Researcher: The target is the (S)-ureidoglycine aminohydrolase cupin domain-containing protein from Variovorax, and the starting design is an 89-residue minibinder.

Target: MHRTVQADCALPAANRAFATVFGIGFGTNAGVPKHSIRAVFHPPESSYPMSKNLLINFNFDQLGDAREYRPPAERVIEGDIVCRNWDIDSAKDDKVRAGVWESTPGVNRSIKGETWEFCLILAGVVELTEDGQPPVTYRAGDCFIMKPGYTGTWRTLETVRKVWIMA

Starting design: SRRRRAGEAVLRRLQRLQREVDALGGRPPPDGDFQPFFSSLAVQRLRRLIEVAEADLAGRPLTEAERREFMADAERVMRTIEEKLEKYR

A model of the two together, with the target as the first chain:
């Protein structure tokens, strides 16, 4: 198995120094026909349409740069919470999204509004308490759904990583 | 021309939406999920549409087929963003 040269580096926290060394490992020196005729010039076409890859990988070892953010202060109950998010795919006019997310330890309110969200925990420990309900603890391998209208408390006990799908 | 005027109108609308999205800075609506409300992919797509519209107007025109696809895509993206922005009353 040959490694790709695209996945490289530890990223500095919170600053925009994502200076990853990109290897361009390929040049071409294929020969040009000796008797080519320059009869026709075709200007380059516009760069539309967009990319069309239809099979999208979750490459957990090569997620790239996260969008780092903090929960709104009014939703923080405890801790200095830092979240990292990777948007992997978007479909149905951004109405269906999928990605990877991380959070450091802390406690915050979780308010889904109109969002339906599936979560699969990959690592860490989190305790969810829907308002009026007993708490539930989730660990690696566990999955759950928060439905539209959900309100509750999200307690990260150990830095958590999840796969999520929102609709 | 009608084609040019339509292209200019679309570009103005895309640029306005870009400014509105940027001004929110990823902040969620008060009663919604706190994850970034606009995905980074949606923001990227908006920027690409602006680039395509600018190139088309600046003398790198789309073919008719490409223009139909662009106009349909741009309308869908603009409606999606406008609908999301409505949640910030």
């Amino acid at each position: 198995m040959h490694r790709t040269v695209q996945a490289d580096c530890a990223l500095p926290a919170a600053n925009r120094a994502f200076a990853t060394v990109f290897g361009i490992g390929f040049g071409t020196n294929a020969g040009v026909p000796k008797h080519s005729i320059r009869a026709v010039f075709h200007p380059p076409e516009s760069s539309y349409p967009m990319s069309k890859n239809l099979l999208i990988n979750f490459n957990f070892d090569q997620l790239g740069d996260a969008r780092e953010y903090r929960p709104p202060a009014e939703r923080v109950i405890e801790g200095d919470i830092v979240c990292r998010n990777w948007d992997i795919d978007s479909a149905k006019d951004d109405k269906v999204r999928a990605g990877v997310w991380e959070s450091t330890p802390g406690v915050n309110r979780s308010i889904k509004g109109e969002t339906w969200e599936f979560c699969l925990i990959l690592a860490g420990v989190v305790e969810l308490t829907e308002d009026g309900q007993p708490p539930v603890t989730y660990r690696a391998g566990d999955c759950f759904i928060m439905k539209p209208g959900y309100t509750g408390t999200w307690r990260t006990l150990e830095t958590v990583r999840k796969v999520w799908i929102m609709a | 021309s009608r084609r040019r005027r339509a292209g200019e109108a679309v570009l103005r609308r895309l640029q306005r939406l870009q400014r509105e999205v940027d001004a929110l800075g990823g902040r969620p609506p008060p009663d919604g999920d706190f994850q970034p409300f606009f995905s980074s992919l949606a923001v990227q797509r908006l920027r690409r549409l602006i680039e395509v519209a600018e190139a088309d107007l600046a003398g790198r025109p789309l073919t008719e087929a490409e223009r139909r696809e662009f106009m349909a895509d741009a309308e869908r993206v603009m409606r999606t963003i406008e609908e999301k922005l409505e949640k910030y009353r």

How does it sit?

Modeller: A long binder loop runs past target R75, K112, W164 and R97, while the second and third helices cover target Y48, M50, D93 and D94. All structures and outcomes here are computed predictions, not assay measurements.

Researcher: Take F34Y/L49F/T80Q/K87E. Binder F34 rests on target Y69 and P72, L49 on M50 and T80 on D93, while K87 pairs with E114. Is this variant predicted to bind better?

Modeller: No, worse. Binder Q80 gains a hydrogen bond to target D93, but E87 loses the salt bridge. Reversing that charge may contribute.

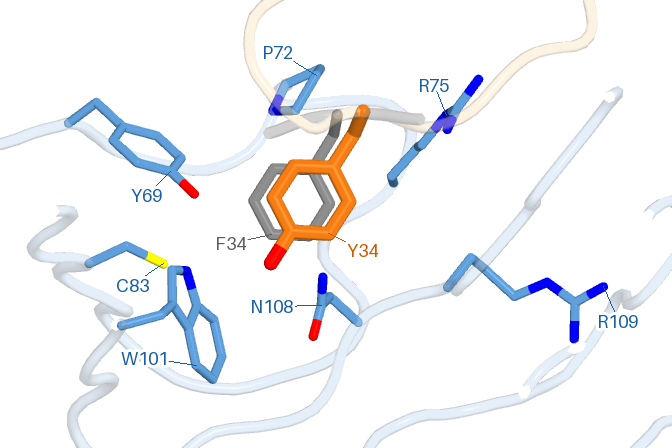
F34Y near target Y69, P72 and R75, with the old side chain gray, the new orange and target residues blue. Only one of the repeated predictions is pictured each time, with dashes for its possible hydrogen bonds; the discussion ignores those that don't recur across predictions.

Researcher: Does F34I/Q35W/P36Q/S40H bind more tightly than the start? Binder F34 and P36 touch target Y69, Q35 touches W164, and S40 hydrogen-bonds to D87.

Modeller: No, far less tightly, by prediction. No reliable pose emerges, so contacts cannot explain it.

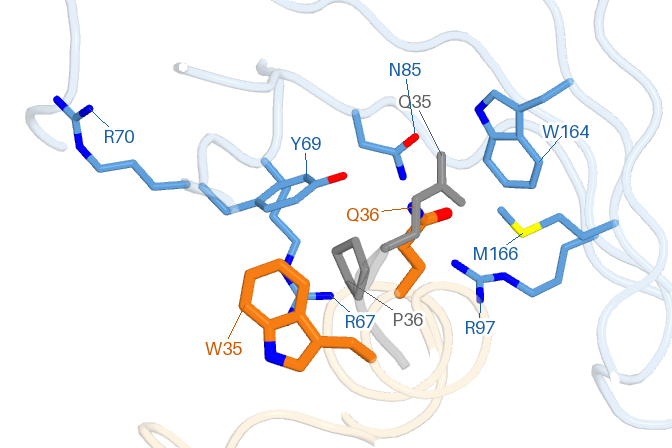
Q35W/P36Q laid onto the earlier pose, near target R67, R97 and W164.

Researcher: Binder R60 grazes target S46, and K87 pairs with E114. Will binding weaken after R60Y/K87M?

Modeller: Yes, it is predicted weaker. Binder Y60 reaches target P44, but neutral M87 cannot form the salt bridge, a plausible cost.

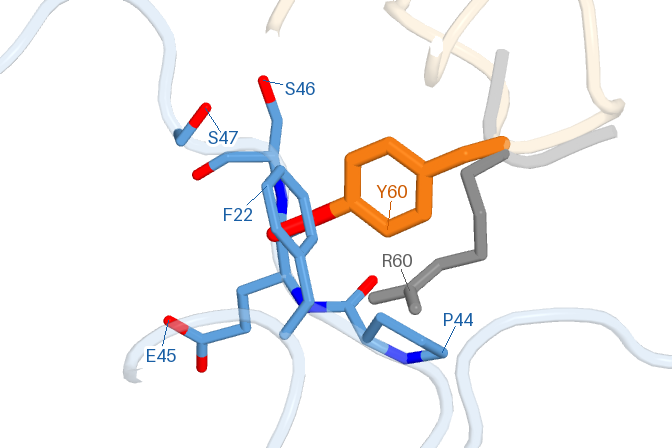
R60Y near target P44 and S46, with the old binder laid onto the new pose.

Researcher: Should Q35E/D73E be carried forward? Binder Q35 lies against target W101, W164 and M166, and D73 hydrogen-bonds to Y48.

Modeller: No, it seems to undermine predicted binding. Binder E35 gains salt bridges to target R3 and R97 but leaves both tryptophans, and the longer E73 loses its hydrogen bond. The new charge pairs apparently don't compensate.

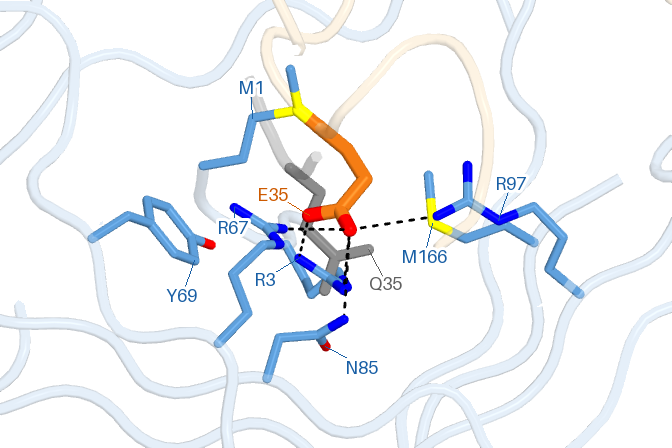
Q35E near target R3, R97 and M166.

Researcher: Is D33M/A42Y/E69L/F70M likely to hurt? Binder D33 pairs with target K112, A42 touches D94, and E69 and F70 flank Y48.

Modeller: Yes, the prediction is worse. The binder sits differently, M33 trades its salt bridge for contact with target M166, and L69 and M70 let go of Y48. Either loss could matter.

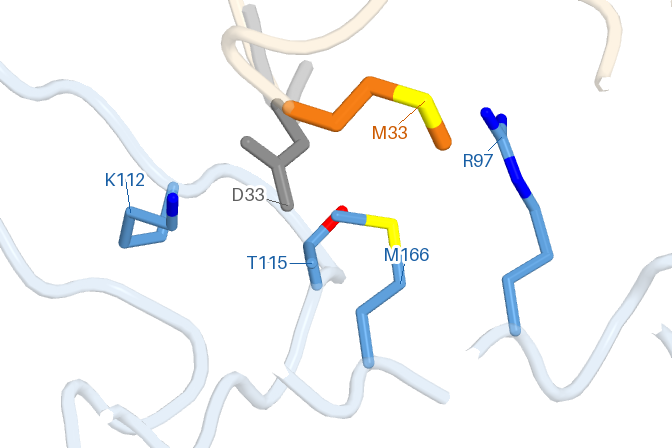
D33M near target K112 and M166, with the old binder laid onto the new pose.

Researcher: Should L24R/G26M/F34D/Q35F be avoided? Binder L24 and G26 make no lasting contact, F34 rests on target Y69 and P72, and Q35 on W164 and M166.

Modeller: No, predicted binding improves, making this the running best. Binder D34 bridges target R75 and K112 and hydrogen-bonds to the I111 backbone. F35 lies against target T115, E117, W164 and M166, M26 reaches R67, and R24 stays free. An acid between two positive charges and a ring on a largely nonpolar patch both make sense, though neither is isolated.

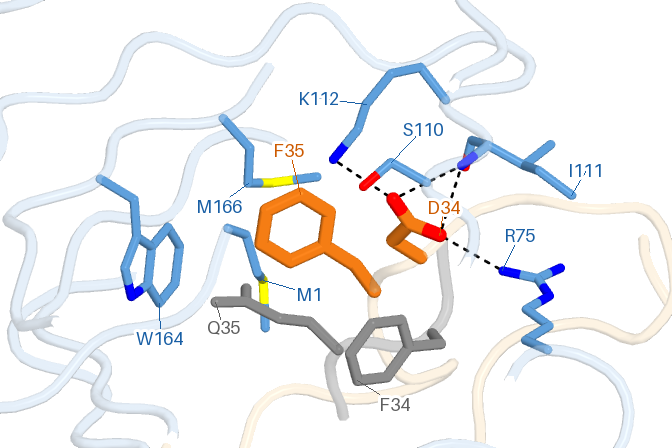
F34D/Q35F near target R75, K112, W164 and M166.

Researcher: Binder G32's backbone bonds to target R75, A42 and K84 meet D94, and R48 touches M50. Is G32E/A42D/R48Y/K84N predicted to be the better binder?

Modeller: No, far worse, with no dependable pose. Adding an acid beside target D94 while removing its lysine partner might cause repulsion.

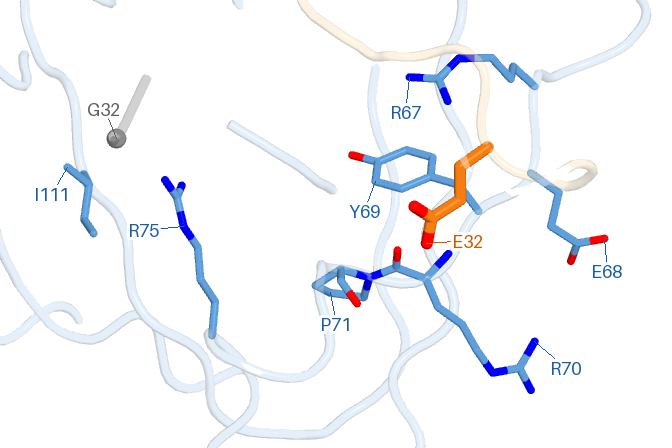
G32E laid onto the earlier pose, near target R75 and I111.

Researcher: Does P28A/F35Y/S39A/E69D bind more tightly than the running best? Binder P28 is free, F35 covers target W164, S39 hydrogen-bonds to D94, and E69 touches Y48.

Modeller: No, it is modelled as far weaker. Binder Y35 and A39 both disengage, and D34 swaps target R75 for R97. Adding one hydroxyl and removing another may together unseat the loop.

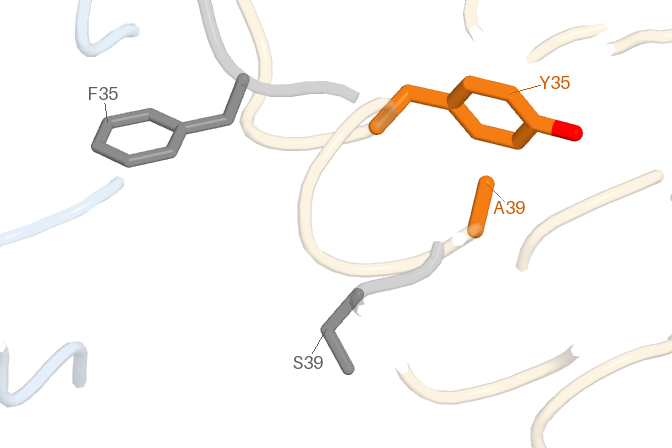
F35Y/S39A, with the old binder laid onto the new pose and no target residue close enough to draw.

Researcher: Will the target be held less tightly after D34W/E66Y? Binder D34 bridges target R75 and K112, and E66 hydrogen-bonds to S46.

Modeller: Yes, far less tightly in the prediction. Binder W34 moves to target Y69 and P72, while Y66 lies along S47 to P49. Added bulk seems a poor substitute for the lost polar bonds.

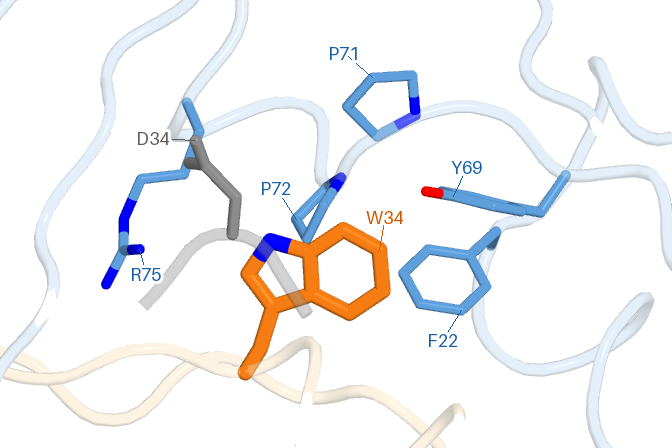
D34W near target Y69, P72 and R75, with the old binder laid onto the new pose.

Researcher: Is F38K/R48I worth keeping? Binder F38 only brushes target D94 and R97, and R48 touches M50.

Modeller: No, predicted binding falls sharply, and no trustworthy pose remains. Those modest contacts don't explain why.

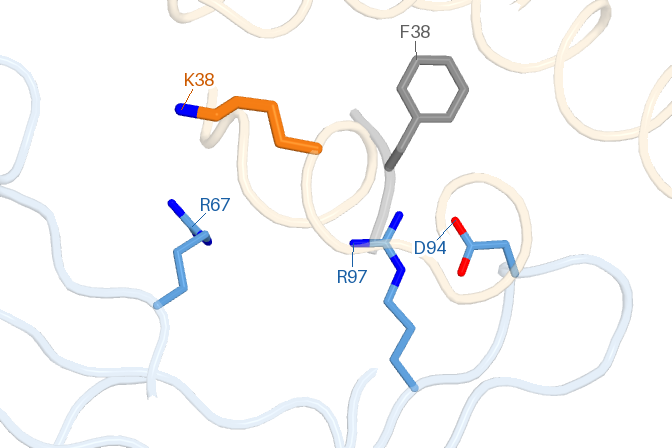
F38K laid onto the earlier pose, near target R67, D94 and R97.

Researcher: Binder G32's backbone bonds to target R75, and S40 bonds to D87 through backbone and side chain. Would G32A/S40R harm the interaction?

Modeller: No, predicted binding stays about the same, and the running best stands. Binder A32 only skims target R75, but R40 keeps the backbone bond to D87. The lost bonds appear dispensable in this combination.

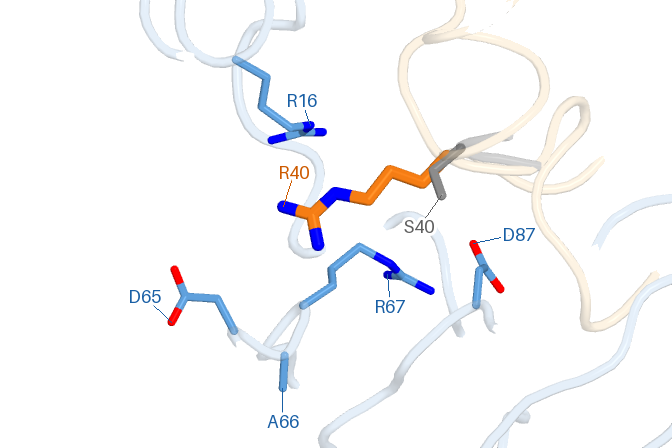
S40R near target R67 and D87, with the old binder laid onto the new pose.

Researcher: Should we steer clear of A42M/A65K? Binder A42 touches target D94, and A65 has no stable contact.

Modeller: No, it boosts predicted binding and becomes the running best. The pose shifts, with binder M42 still against target D94 and K65 still free. Methionine may fill the space better, but the contacts give no clear reason.

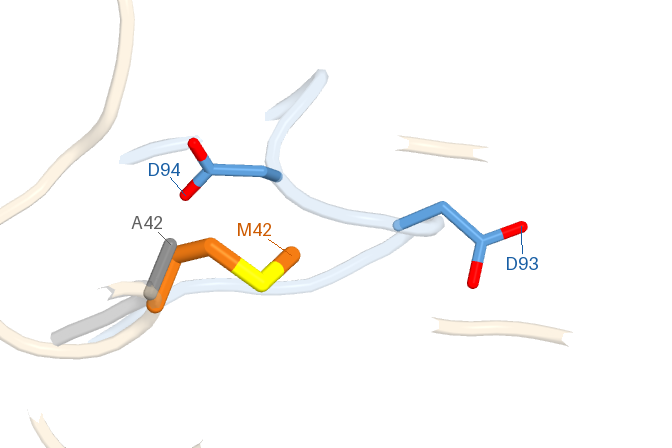
A42M near target D93 and D94.

Researcher: Is F35Q/T80Q predicted to do better? Binder F35 spans target T115, E117, W164 and M166, and T80 touches D93.

Modeller: No, far worse. Binder Q35 keeps only target W164 and M166, while Q80 adds a hydrogen bond to D93. Losing the ring's broad coverage is a likely cause, though Q80 may share the blame.

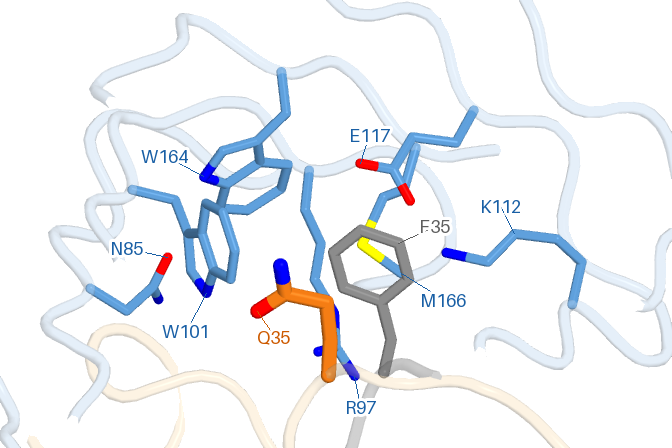
F35Q near target E117, W164 and M166.

Researcher: Does M26G/D34F/F35P/P36H tighten binding? Binder M26 touches target R67, D34 bridges R75 and K112, F35 covers W164, and P36's backbone bonds to R97.

Modeller: No, it is predicted to loosen it. Binder F34 takes over target T115 and M166, P35 moves to Y69, and H36 hydrogen-bonds to R67. The rearranged loop lacks D34's salt bridges, which probably matters.

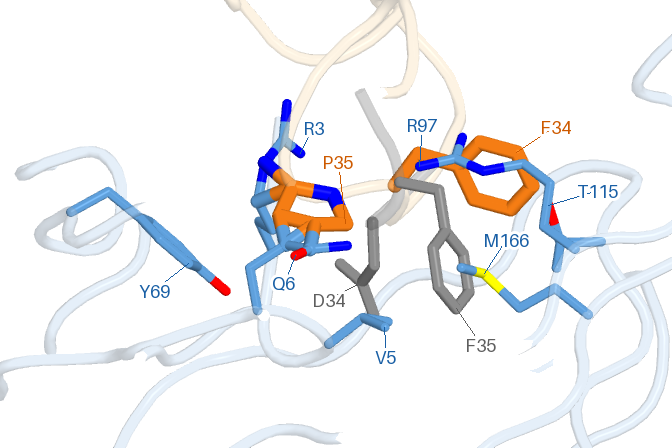
D34F/F35P near target Y69, T115 and M166.

Researcher: Binder R48 lies on target M50, and L49 grazes Y48. Will R48K/L49I weaken the hold?

Modeller: Yes, the modelled binding is weaker. Both keep similar contacts, but the pose shifts and binder E69 leaves target Y48. Even conservative edits may alter how the helices sit.

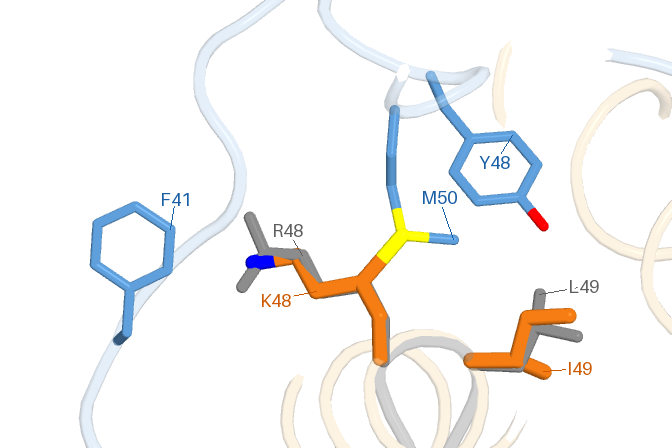
R48K/L49I near target Y48 and M50, with the old binder laid onto the new pose.

Researcher: Should F37W/E69R go forward? Binder F37's backbone bonds to target R97, and E69 touches Y48.

Modeller: Yes, predicted binding improves, giving a new running best. Binder W37 keeps the backbone bond. R69 lies across target Y48 and M50 and hydrogen-bonds to M50's backbone, despite the positive K52 nearby, and binder K65 and E66 now reach M50 too. Arginine's reach plausibly helps, though W37 may contribute.

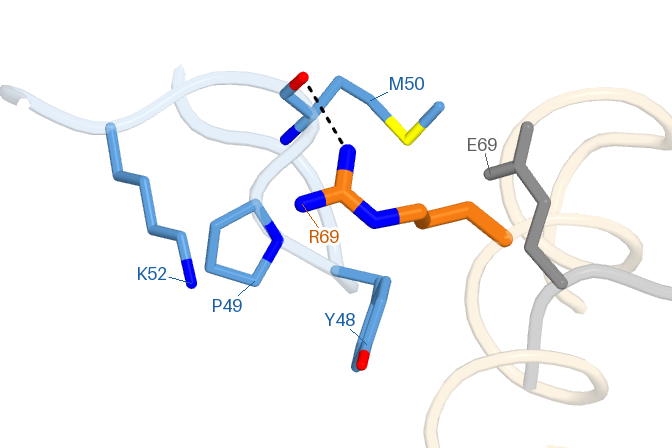
E69R near target Y48, M50 and K52.

Researcher: Is F35L/P36K/M42Y/L49Y likely to do damage? Binder F35 covers target W164, P36 bonds to R97, M42 touches D94, and L49 touches Y48.

Modeller: Yes, predicted binding is far worse, without a credible pose. Losing the ring and the stiffening proline could disturb the loop, but that is conjecture.

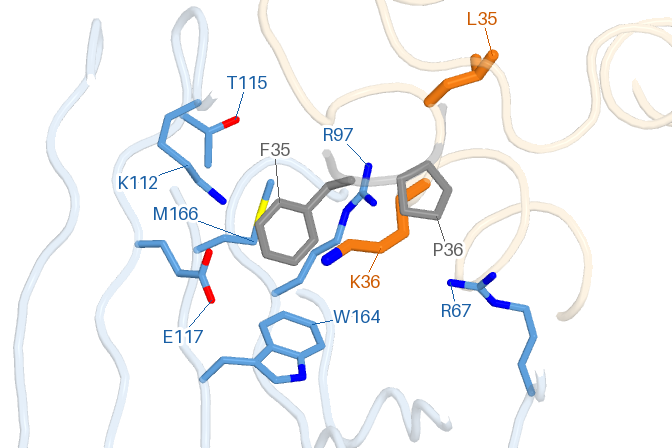
F35L/P36K laid onto the earlier pose, near target R97, W164 and M166.

Researcher: Binder S40 hydrogen-bonds to target D87, and K87 pairs with E114. Should S40Y/K87H be avoided?

Modeller: Yes, predicted binding drops steeply. Binder Y40 keeps the backbone bond and touches target R67, but H87 loses E114. Since arginine was tolerated at binder position 40, the missing salt bridge is suspect, although tyrosine could also fit poorly.

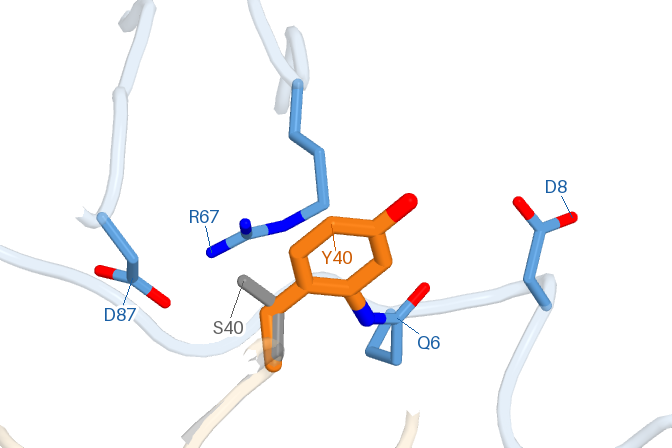
S40Y near target R67 and D87.

Researcher: Which design is best overall?

Modeller: The one carrying L24R/G26M/F34D/Q35F/F37W/A42M/A65K/E69R. It is predicted to bind far better than the start, with a confidently modelled interface.

Final design: SRRRRAGEAVLRRLQRLQREVDARGMRPPPDGDDFPWFSSLMVQRLRRLIEVAEADLAGRPLTEKERRRFMADAERVMRTIEEKLEKYR

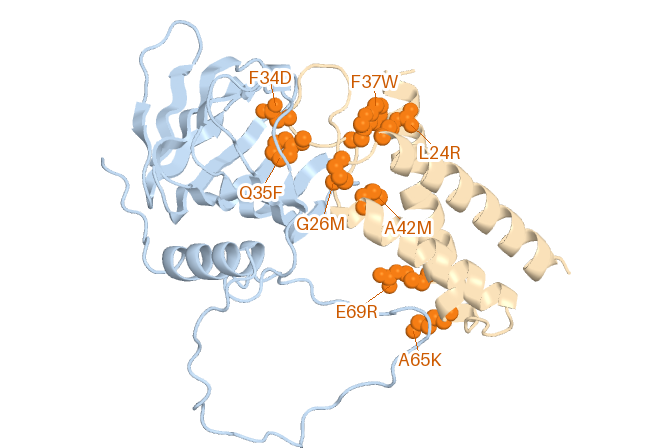
The final complex, with the target pale blue, the binder pale orange and side chains that differ from the start as orange spheres.

Researcher: What does this target want from a binder?

Modeller: The predictions favor a loop with aspartate at binder position 34, between target R75 and K112, and phenylalanine at 35, against W164 and M166. Backbone bonds from binder positions 36 and 37 hold target R97, while S39 and S40 bond to D94 and D87.

On the helices, they favor methionine at binder position 42 beside target D94, a long arginine at 69 across Y48 and M50, and F70 and D73 against Y48. Binder R76 and K87 supply positive partners for target D93 and E114.

They argue against trading binder D34 for an aromatic residue, or replacing F35, R48 or K87, since every such variant fares worse. All edits came in groups, so these single-position preferences remain inferences.